The target is the Type I restriction enzyme R protein N-terminal domain-containing protein, from bacteria.

Target sequence: MIDTSGHHIVYGELRDYLTGHVLPDTDDERVRQALARRLVEQLGYAREELEPRLTIDSCYNNIRVQTLIELTARIAGRRLFILRYGPGSLVTRENAAVAAARVLEPAYRIPLAIVTNGRDAELLETARGKVLATGMDCIPDRARAGELVRECVFEPFADAEKRDQALRILNVFDVEVCCFGSSCRPQPHDPSDHAAPPGAVDHLQ

Starting minibinder sequence: RKKKLIEEIFKLLEKLFKEMKKDGDSDFSIVILKIFEEIIKDFPNEEDMAIYAIKFLQRHASDPPGKELIREIIKLAVEYLID

Computed backbone of the complex, before any changes:
């Protein structure tokens, strides 16, 4: 089985819409930048309300994985939702998005997670991991985010066992896998090495 | 307990294969047969099989065909990994 999902064309460089930092210009990065522009220019978020490219580190069986969270929306001082991007299937990204939302903020579980491939999206509540809505229009605009931040519960997620479980999910879901020809190696017990955009550690999805 | 998880994953994979055949999606049917082959043949333990199923579906699954079955397979594999 040839797995080419970790290989991508780099066209040059582009500037991150939110920070001005230089990033590799890839097809995936073009979609990430379009999502950030959509939130600001179409959905009404202030740039200062969006935290791009936050990371979560995990290590299991000597496999170190850095999870990249494309966007985190901070509304009225609280992280209301994360947004994760990946091409293709959304259902296979649900667990990692919920796990990331549960551990990214040390003080509380972020109540909502969004997964999107740029053409479709799911909004999930993170207490149970339930899909609340689908379609690109499920990404809340700023007025709706203001309502949601007042409605959602920002519970502590301090149980060390549950936090470890979430980190294990991220370690598995976000590890990169590399294959040549028809050979693939099982990866959670081997180091994952793969070229990635600056600021990203794992883009397997 | 671990044997039961593997049996449940296989049952769901078989059901997914039947759904994909009904819809004529031969590429995903080949993917499911490959998962069966790898699981039967050569994994050193059931944890590696659960991880393989997750990574394989992440790389190859399509949302329209069998989305609920894909979610269920992933849920079982995740529950095993964090148990």
């Amino acid at each position: 089985m040839i797995d080419t999902s970790g290989h991508h064309i780099v066209y040059g460089e582009l500037r991150d819409y939110l920070t001005g930092h230089v990033l590799p210009d890839t097809d995936d990065e073009r979609v990430r930048q379009a999502l950030a522009r959509r939130l600001v220019e179409q959905l009404g978020y202030a740039r200062e309300e969006l935290e791009p490219r936050l990371t979560i580190d995990s290590c299991y069986n000597n496999i170190r994985v850095q999870t990249l969270i494309e966007l985190t929306a901070r509304i009225a001082g609280r992280r209301l939702f994360i947004l994760r991007y990946g091409p293709g299937s959304l259902v296979t990204r649900e667990n990692a998005a919920v796990a990331a939302a549960r551990v990214l903020e040390p003080a509380y579980r972020i109540p909502l997670a969004i997964v999107t491939n740029g053409r479709d999206a799911e909004l999930l509540e993170t207490a149970r991991g339930k899909v609340l809505a689908t379609g690109m229009d499920c990404i809340p605009d700023r007025a709706r985010a203001g309502e949601l931040v007042r409605e959602c519960v920002f519970e502590p997620f301090a149980d060390a066992e549950k936090r470890d479980q979430a980190l294990r999910i991220l370690n598995v879901f976000d590890v990169e896998v590399c294959c040549f020809g028809s050979s693939c190696r099982p990866q959670p017990h081997d180091p994952s090495d793969h070229a990635a955009p600056p600021g990203a550690v794992d883009h397997l999805q | 307990r671990k044997k039961k998880l593997i049996e449940e994953i296989f049952k769901l994979l078989e059901k997914l294969f039947k759904e994909m055949k009904k819809d004529g999606d031969s590429d995903f049917s080949i993917v499911i047969l490959k998962i069966f082959e790898e699981i039967i043949k050569d994994f050193p333990n059931e944890e590696d099989m659960a991880i393989y199923a997750i990574k394989f579906l992440q790389r190859h699954a399509s949302d329209p065909p069998g989305k609920e079955l894909i979610r269920e397979i992933i849920k079982l594999a995740v529950e095993y990994l964090i148990d």

All structures and binding outcomes here are computed predictions, and none comes from an experiment.

## Round 1: A61M

The binder change A61M gives a far poorer predicted binder than the starting design, which remains the reference. A61 sits in a loop and just grazes target S89 and T92. With methionine, the binder cannot be placed reliably on the target. The longer side chain may lack room there, but no dependable structure shows this.

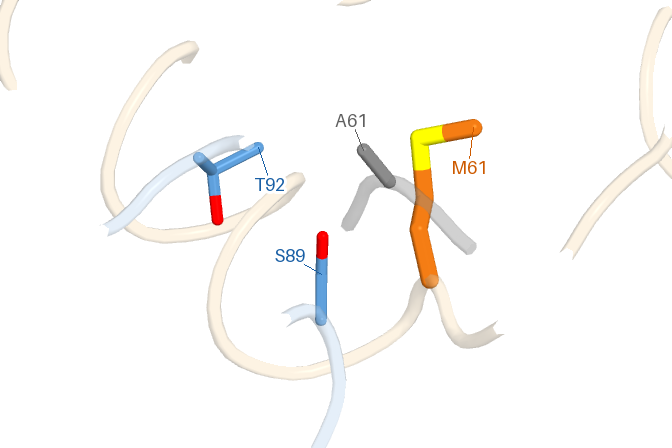
A61M beside target S89 and T92, with the old side chain in gray, the new one in orange and target residues in blue. Dashes in these pictures mark polar contacts in a single prediction; some don't hold up in repeat predictions, and the text doesn't count them.

## Round 2: K55H, P64D, I82T

Together, K55H, P64D and I82T are expected to help, and this design becomes the reference. In helix 3, K55 hydrogen bonds to the backbone of target V172, F173 and V175 and touches L204. H55 keeps the V172 bond and rests against target V175 and V177, valines that may suit a compact ring.

In helix 4, T82 retains isoleucine's contacts with target Q165 and I169 and adds R168. Loop position 64 has no lasting contact either way. The binder shifts, bringing its Y52 against target C184. No single change can take the credit.

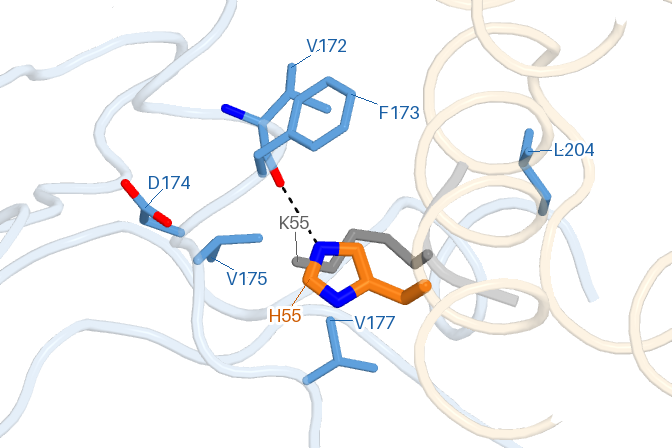
K55H with target V172, F173, D174, V175, V177 and L204.

## Round 3: D63L

D63L leaves predicted binding about the same and is not kept. The loop aspartate hydrogen bonds to target S89 and the backbone of L90 and V91, but also lies near the negative charge of E122. Leucine holds no steady contact. The binder resettles, with its I54 reaching target V172 and its A61 backbone bonding to target S89. These gains and relief from charge repulsion may offset the lost bonds.

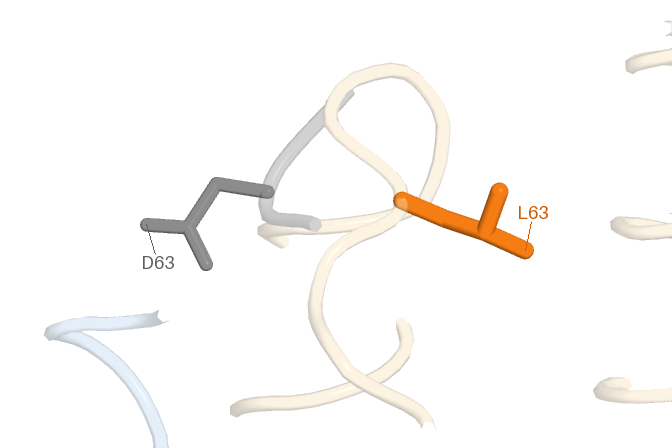
D63L, with the old binder overlaid on the new pose.

## Round 4: D42R, I54Y, R59L

The combination of D42R, I54Y and R59L is expected to hurt badly, so the reference stands. In helix 3, Y54 keeps isoleucine's contact with target F173 and bonds to the T92 backbone, while position 59 trades a faint touch on target T4 for packing against V177. Position 42, in helix 2, loses a marginal contact with target S183.

The pose moves, and binder I74 comes off target F173. The bulky tyrosine may displace its neighbours around that ring, although its effect is not isolated.

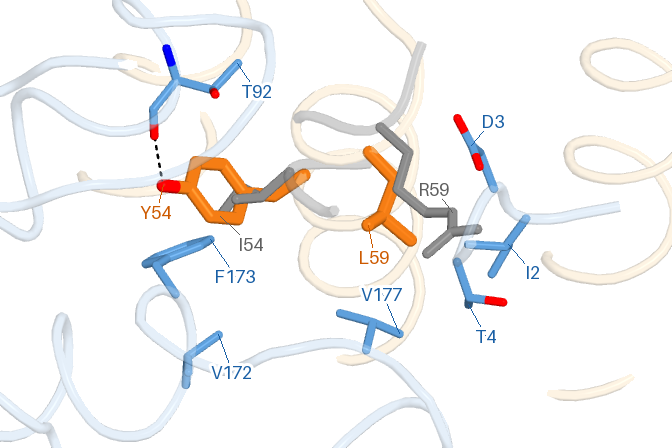
I54Y and R59L with target residues including T4, T92, F173 and V177.

## Round 5: R71Y

With R71Y, the design is neither a better nor a poorer predicted binder, and arginine stays. In helix 4, R71 lies against target V91 and forms a salt bridge with E94. Tyrosine keeps both partners, touching and hydrogen bonding to E94, while binder K67 loses its salt bridge to target E122. A ring with a hydroxyl appears to be an adequate substitute for the charge here.

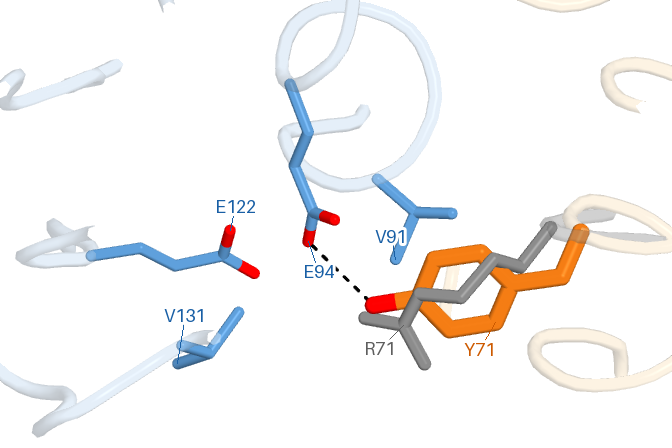
R71Y with target V91, E94, E122 and V131.

## Round 6: D42V, I74Q

Pairing D42V with I74Q makes little difference to predicted binding, and neither is carried forward. Position 42 loses its glancing contact with target S183. In helix 4, Q74 lies against target F173 as isoleucine does and adds a hydrogen bond to the V91 backbone, which may repay the cost of placing an amide beside the ring. In the shifted pose, binder E47 moves from target R168 to Y60.

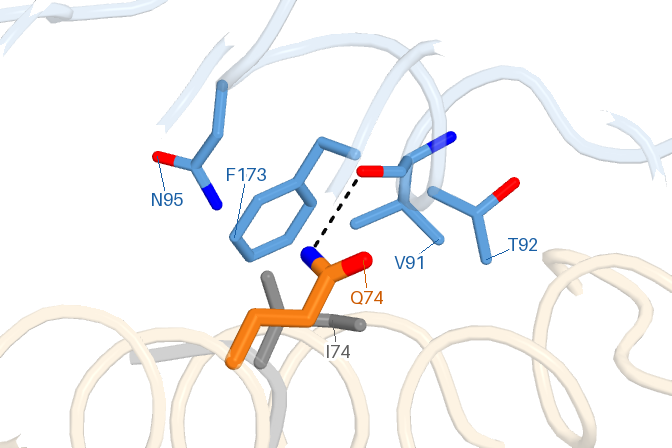
I74Q with target V91, T92, N95 and F173.

## Round 7: D63E, I70V, I74N

D63E, I70V and I74N yield a much poorer predicted binder and are dropped. In the reference, D63 bonds to the target's S89 to V91 stretch, while I70 and I74 in helix 4 cover target V91 and F173, respectively. The variant has no trustworthy pose. Lengthening the loop acid while reducing nonpolar cover may be too much at once, but the causes cannot be separated.

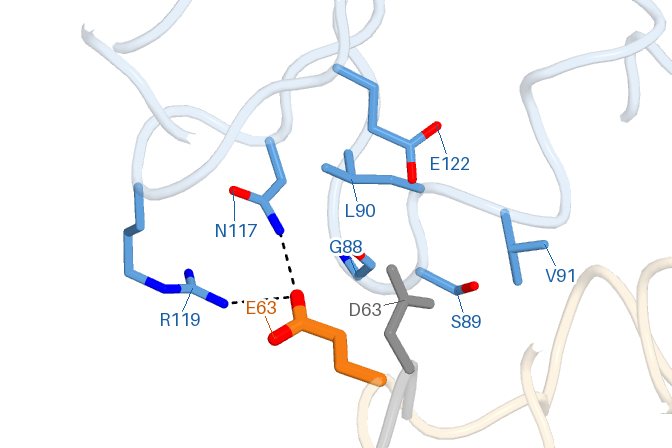
D63E with target residues including S89, L90, V91 and E122.

## Round 8: I74L

I74L makes a better predicted binder and becomes the reference. Isoleucine contacts target F173, whereas leucine touches both F173 and T92. Moving the branch one carbon outward plausibly lets the same nonpolar volume fit between them.

The pose adjusts too. Binder I54 gains target V172, and binder E47 exchanges its salt bridge with target R168 for a hydrogen bond and packing with Y60. Binder Y52 and H55 let go of target C184 and V175, respectively.

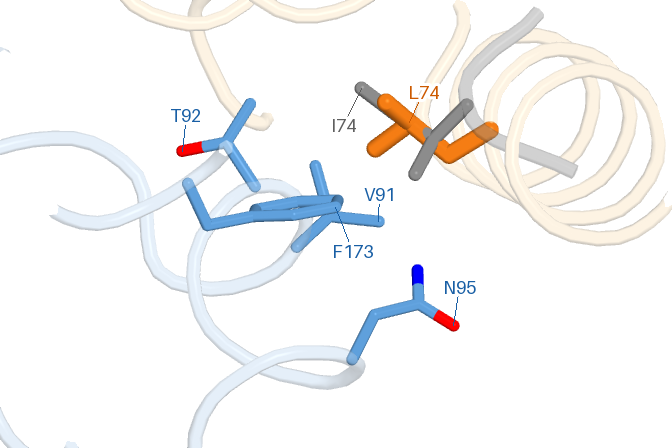
I74L with target V91, T92, N95 and F173.

## Round 9: I51R, I54V, L74T

Introducing I51R, I54V and L74T is expected to hurt greatly, and the reference is unchanged. In helix 3, R51 keeps isoleucine's contact with target V172 and bonds to N171, but brings a positive charge near R168. The smaller V54 loses target V172, and T74 loses target F173. Repulsion and thinner coverage of this hydrophobic pair could both contribute.

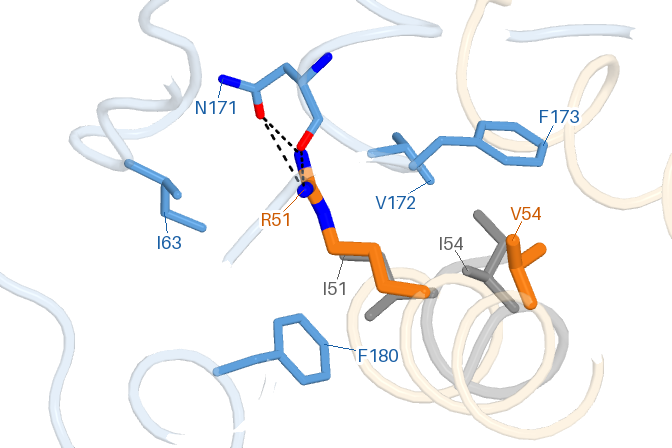
I51R and I54V with target I63, N171, V172, F173 and F180, the old binder overlaid on the new pose.

## Round 10: I54A, D63S

I54A with D63S is a far poorer predicted binder and is set aside. Alanine still reaches target F173 but no longer V172. Serine gives up the aspartate's bonds to target S89, L90 and V91. Since losing those bonds is tolerated in round 3, the shrunken position 54 is a reasonable suspect, though both the reference and the replacement at 63 differ here.

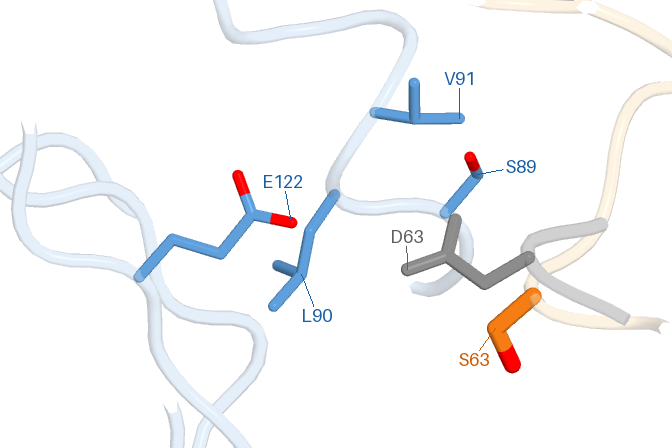
D63S with target S89, L90, V91 and E122.

## Round 11: E47V, Q58V

The helix 3 changes E47V and Q58V are expected to help, and both enter the reference. V47 loses glutamate's hydrogen bond to target Y60 and only brushes the ring. V58 stays against target F173 without glutamine's bond to its backbone. Meanwhile, binder H55 gains packing with target V172 and V175, and binder L81 with target Y60. Closer nonpolar contact seems to outweigh the lost bonds, although neither valine is tested alone.

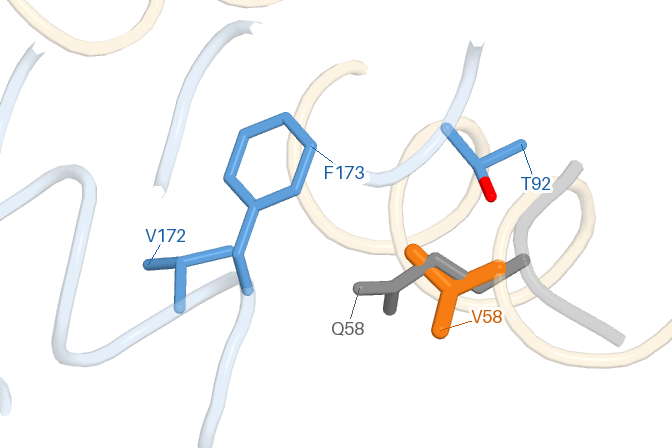
Q58V with target T92, V172 and F173.

## Round 12: R59N, L74T, L81Y

R59N, L74T and L81Y produce a much poorer predicted binder, so none is kept. In the reference, R59 touches target E176, L74 spans target T92 and F173, and L81 in helix 4 nestles among target Y60, R168, I169 and V172. No reliable complex emerges for the variant. Tyrosine might crowd its site while the shorter residues fall short of theirs, but there are no new contacts to check this against.

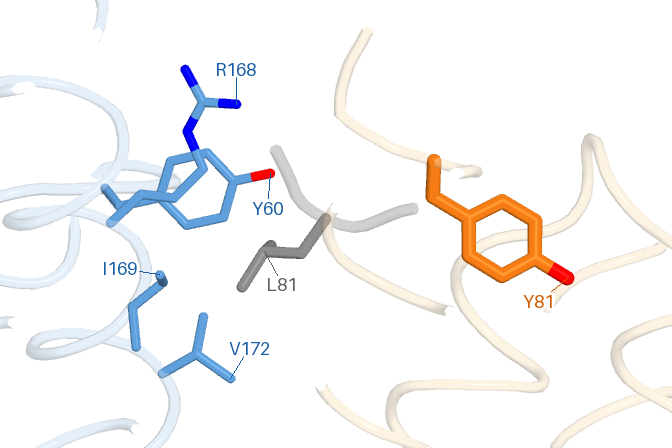
L81Y with target Y60, R168, I169 and V172, the variant overlaid on the earlier design's pose.

## Round 13: I51F

I51F is expected neither to help nor to hurt, and the reference keeps isoleucine. Phenylalanine preserves the contact with target V172 and extends to Y60. The site apparently has room for a larger hydrophobic group, but the added contact brings no clear predicted gain.

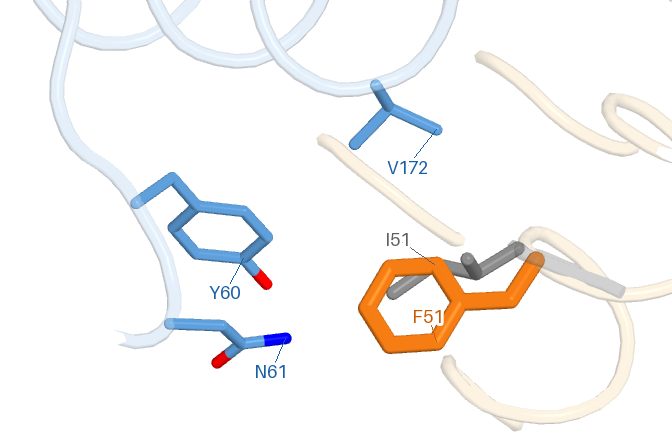
I51F with target Y60, N61 and V172.

## Round 14: I51K

I51K results in a far poorer predicted binder and is discarded. Lysine still touches target V172, but the binder moves: its V58 leaves target F173, its R71 loses a salt bridge to target E122, and its L81 trades target R168 for F173. Given that phenylalanine is tolerated, positive charge beside this nonpolar patch is a likelier problem than size. That also fits the arginine in round 9.

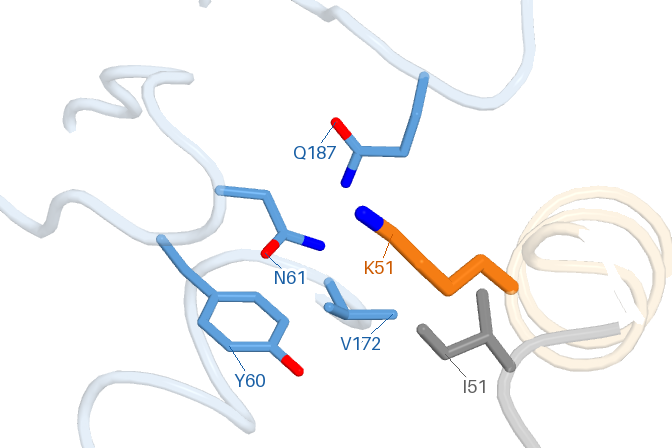
I51K with target Y60, N61, V172 and Q187.

## Round 15: S62R, K67F, V78I

As a set, S62R, K67F and V78I are expected to hurt severely, and the reference holds. In the loop, S62 only skims target S89. R62 forms a backbone bond with it and a salt bridge with target E176, but sits near the like-charged R93.

In helix 4, F67 loses lysine's contact with target V91 and its salt bridge to E122, while I78 keeps valine's target partners N95, I169 and F173. Binder D63 also loses its bonds to target S89 and L90. Disruption around the loop is a plausible cause, though no change is isolated.

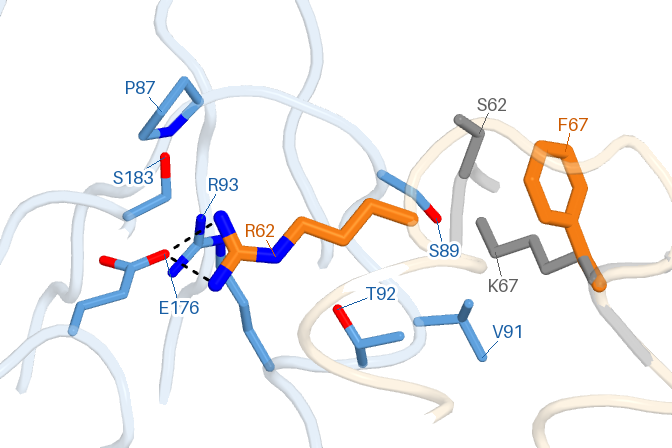
S62R and K67F with target residues including S89, V91, R93 and E176, the old binder overlaid on the new pose.

## Round 16: I35H, I54V

The design with I35H and I54V is a poorer predicted binder and is not adopted. Position 35, in helix 2, has no stable target contact before or after. V54 still meets target V172 and F173, but the pose shifts, separating binder V58 from target F173 and binder L81 from target I169. Valine may support the helix less well, or histidine may disturb the binder's own fold.

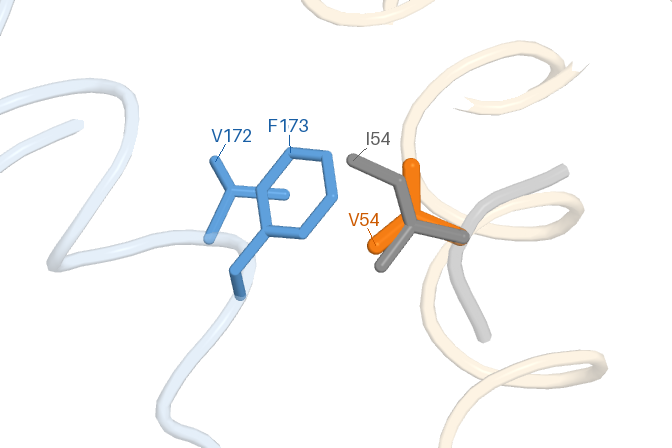
I54V with target V172 and F173, the old binder overlaid on the new pose.

## Round 17: R59H

R59H is expected to hurt a great deal, so arginine is retained. R59 lies along target E176, whereas histidine makes only faint contact with target T92 and R93. The binder repositions, gaining contacts with target N61, I63 and N171, but its I54 loses target V172 and F173, and its H55 no longer packs against V172. Arginine's reach and charge may help hold helix 3 over that patch.

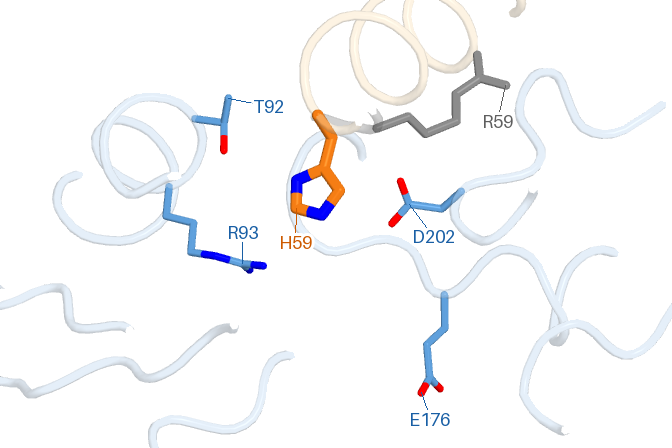
R59H with target T92, R93, E176 and D202.

## The final design

The best design is the reference from round 11, carrying E47V, K55H, Q58V, P64D, I74L and I82T. It is a far better predicted binder than the start, and its interface is modelled with confidence.

Final sequence: RKKKLIEEIFKLLEKLFKEMKKDGDSDFSIVILKIFEEIIKDFPNEVDMAIYAIHFLVRHASDDPGKELIREILKLAVEYLTD

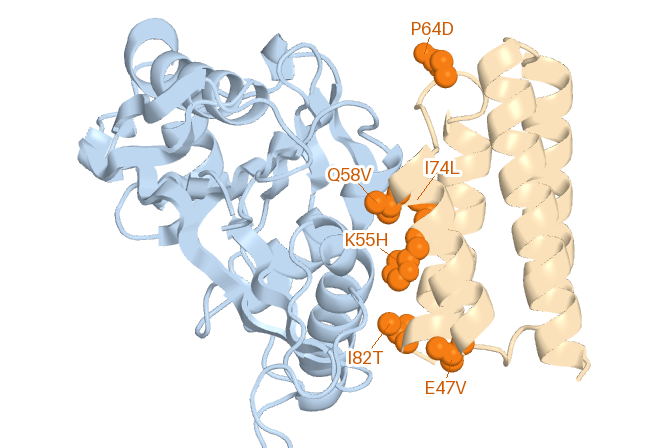
The final complex, with the target in pale blue, the binder in pale orange and side chains that differ from the start as orange spheres.

## What this target wants

The predictions favor close nonpolar coverage of target I169, V172 and F173 by helices 3 and 4. On the binder, this means isoleucine or phenylalanine at 51, isoleucine at 54 and leucine at 74, supported by V58, V78 and L81. I74L is the only gain traced to a single change. H55, which bonds to the target V172 backbone, and T82, beside target Q165 and I169, are favored as part of a group, as are V47 and V58.

Around this core, the models favor keeping binder R59 against target E176. Binder K67, I70 and R71 cover target V91, with the two basic residues pairing with target E122 and R71 also with E94. Binder D63 bonds to the target's S89 to V91 stretch. This edge has some latitude, since leucine at 63 and tyrosine at 71 are each about neutral.

The predictions disfavor positive charge at binder position 51, histidine at 59 and methionine at 61. Designs with a smaller or much bulkier residue at 54, or a short polar one at 74, also fare poorly, though always alongside other changes. Overall, preserving the fit over target V172 and F173 appears to matter more for predicted binding than adding hydrogen bonds or salt bridges.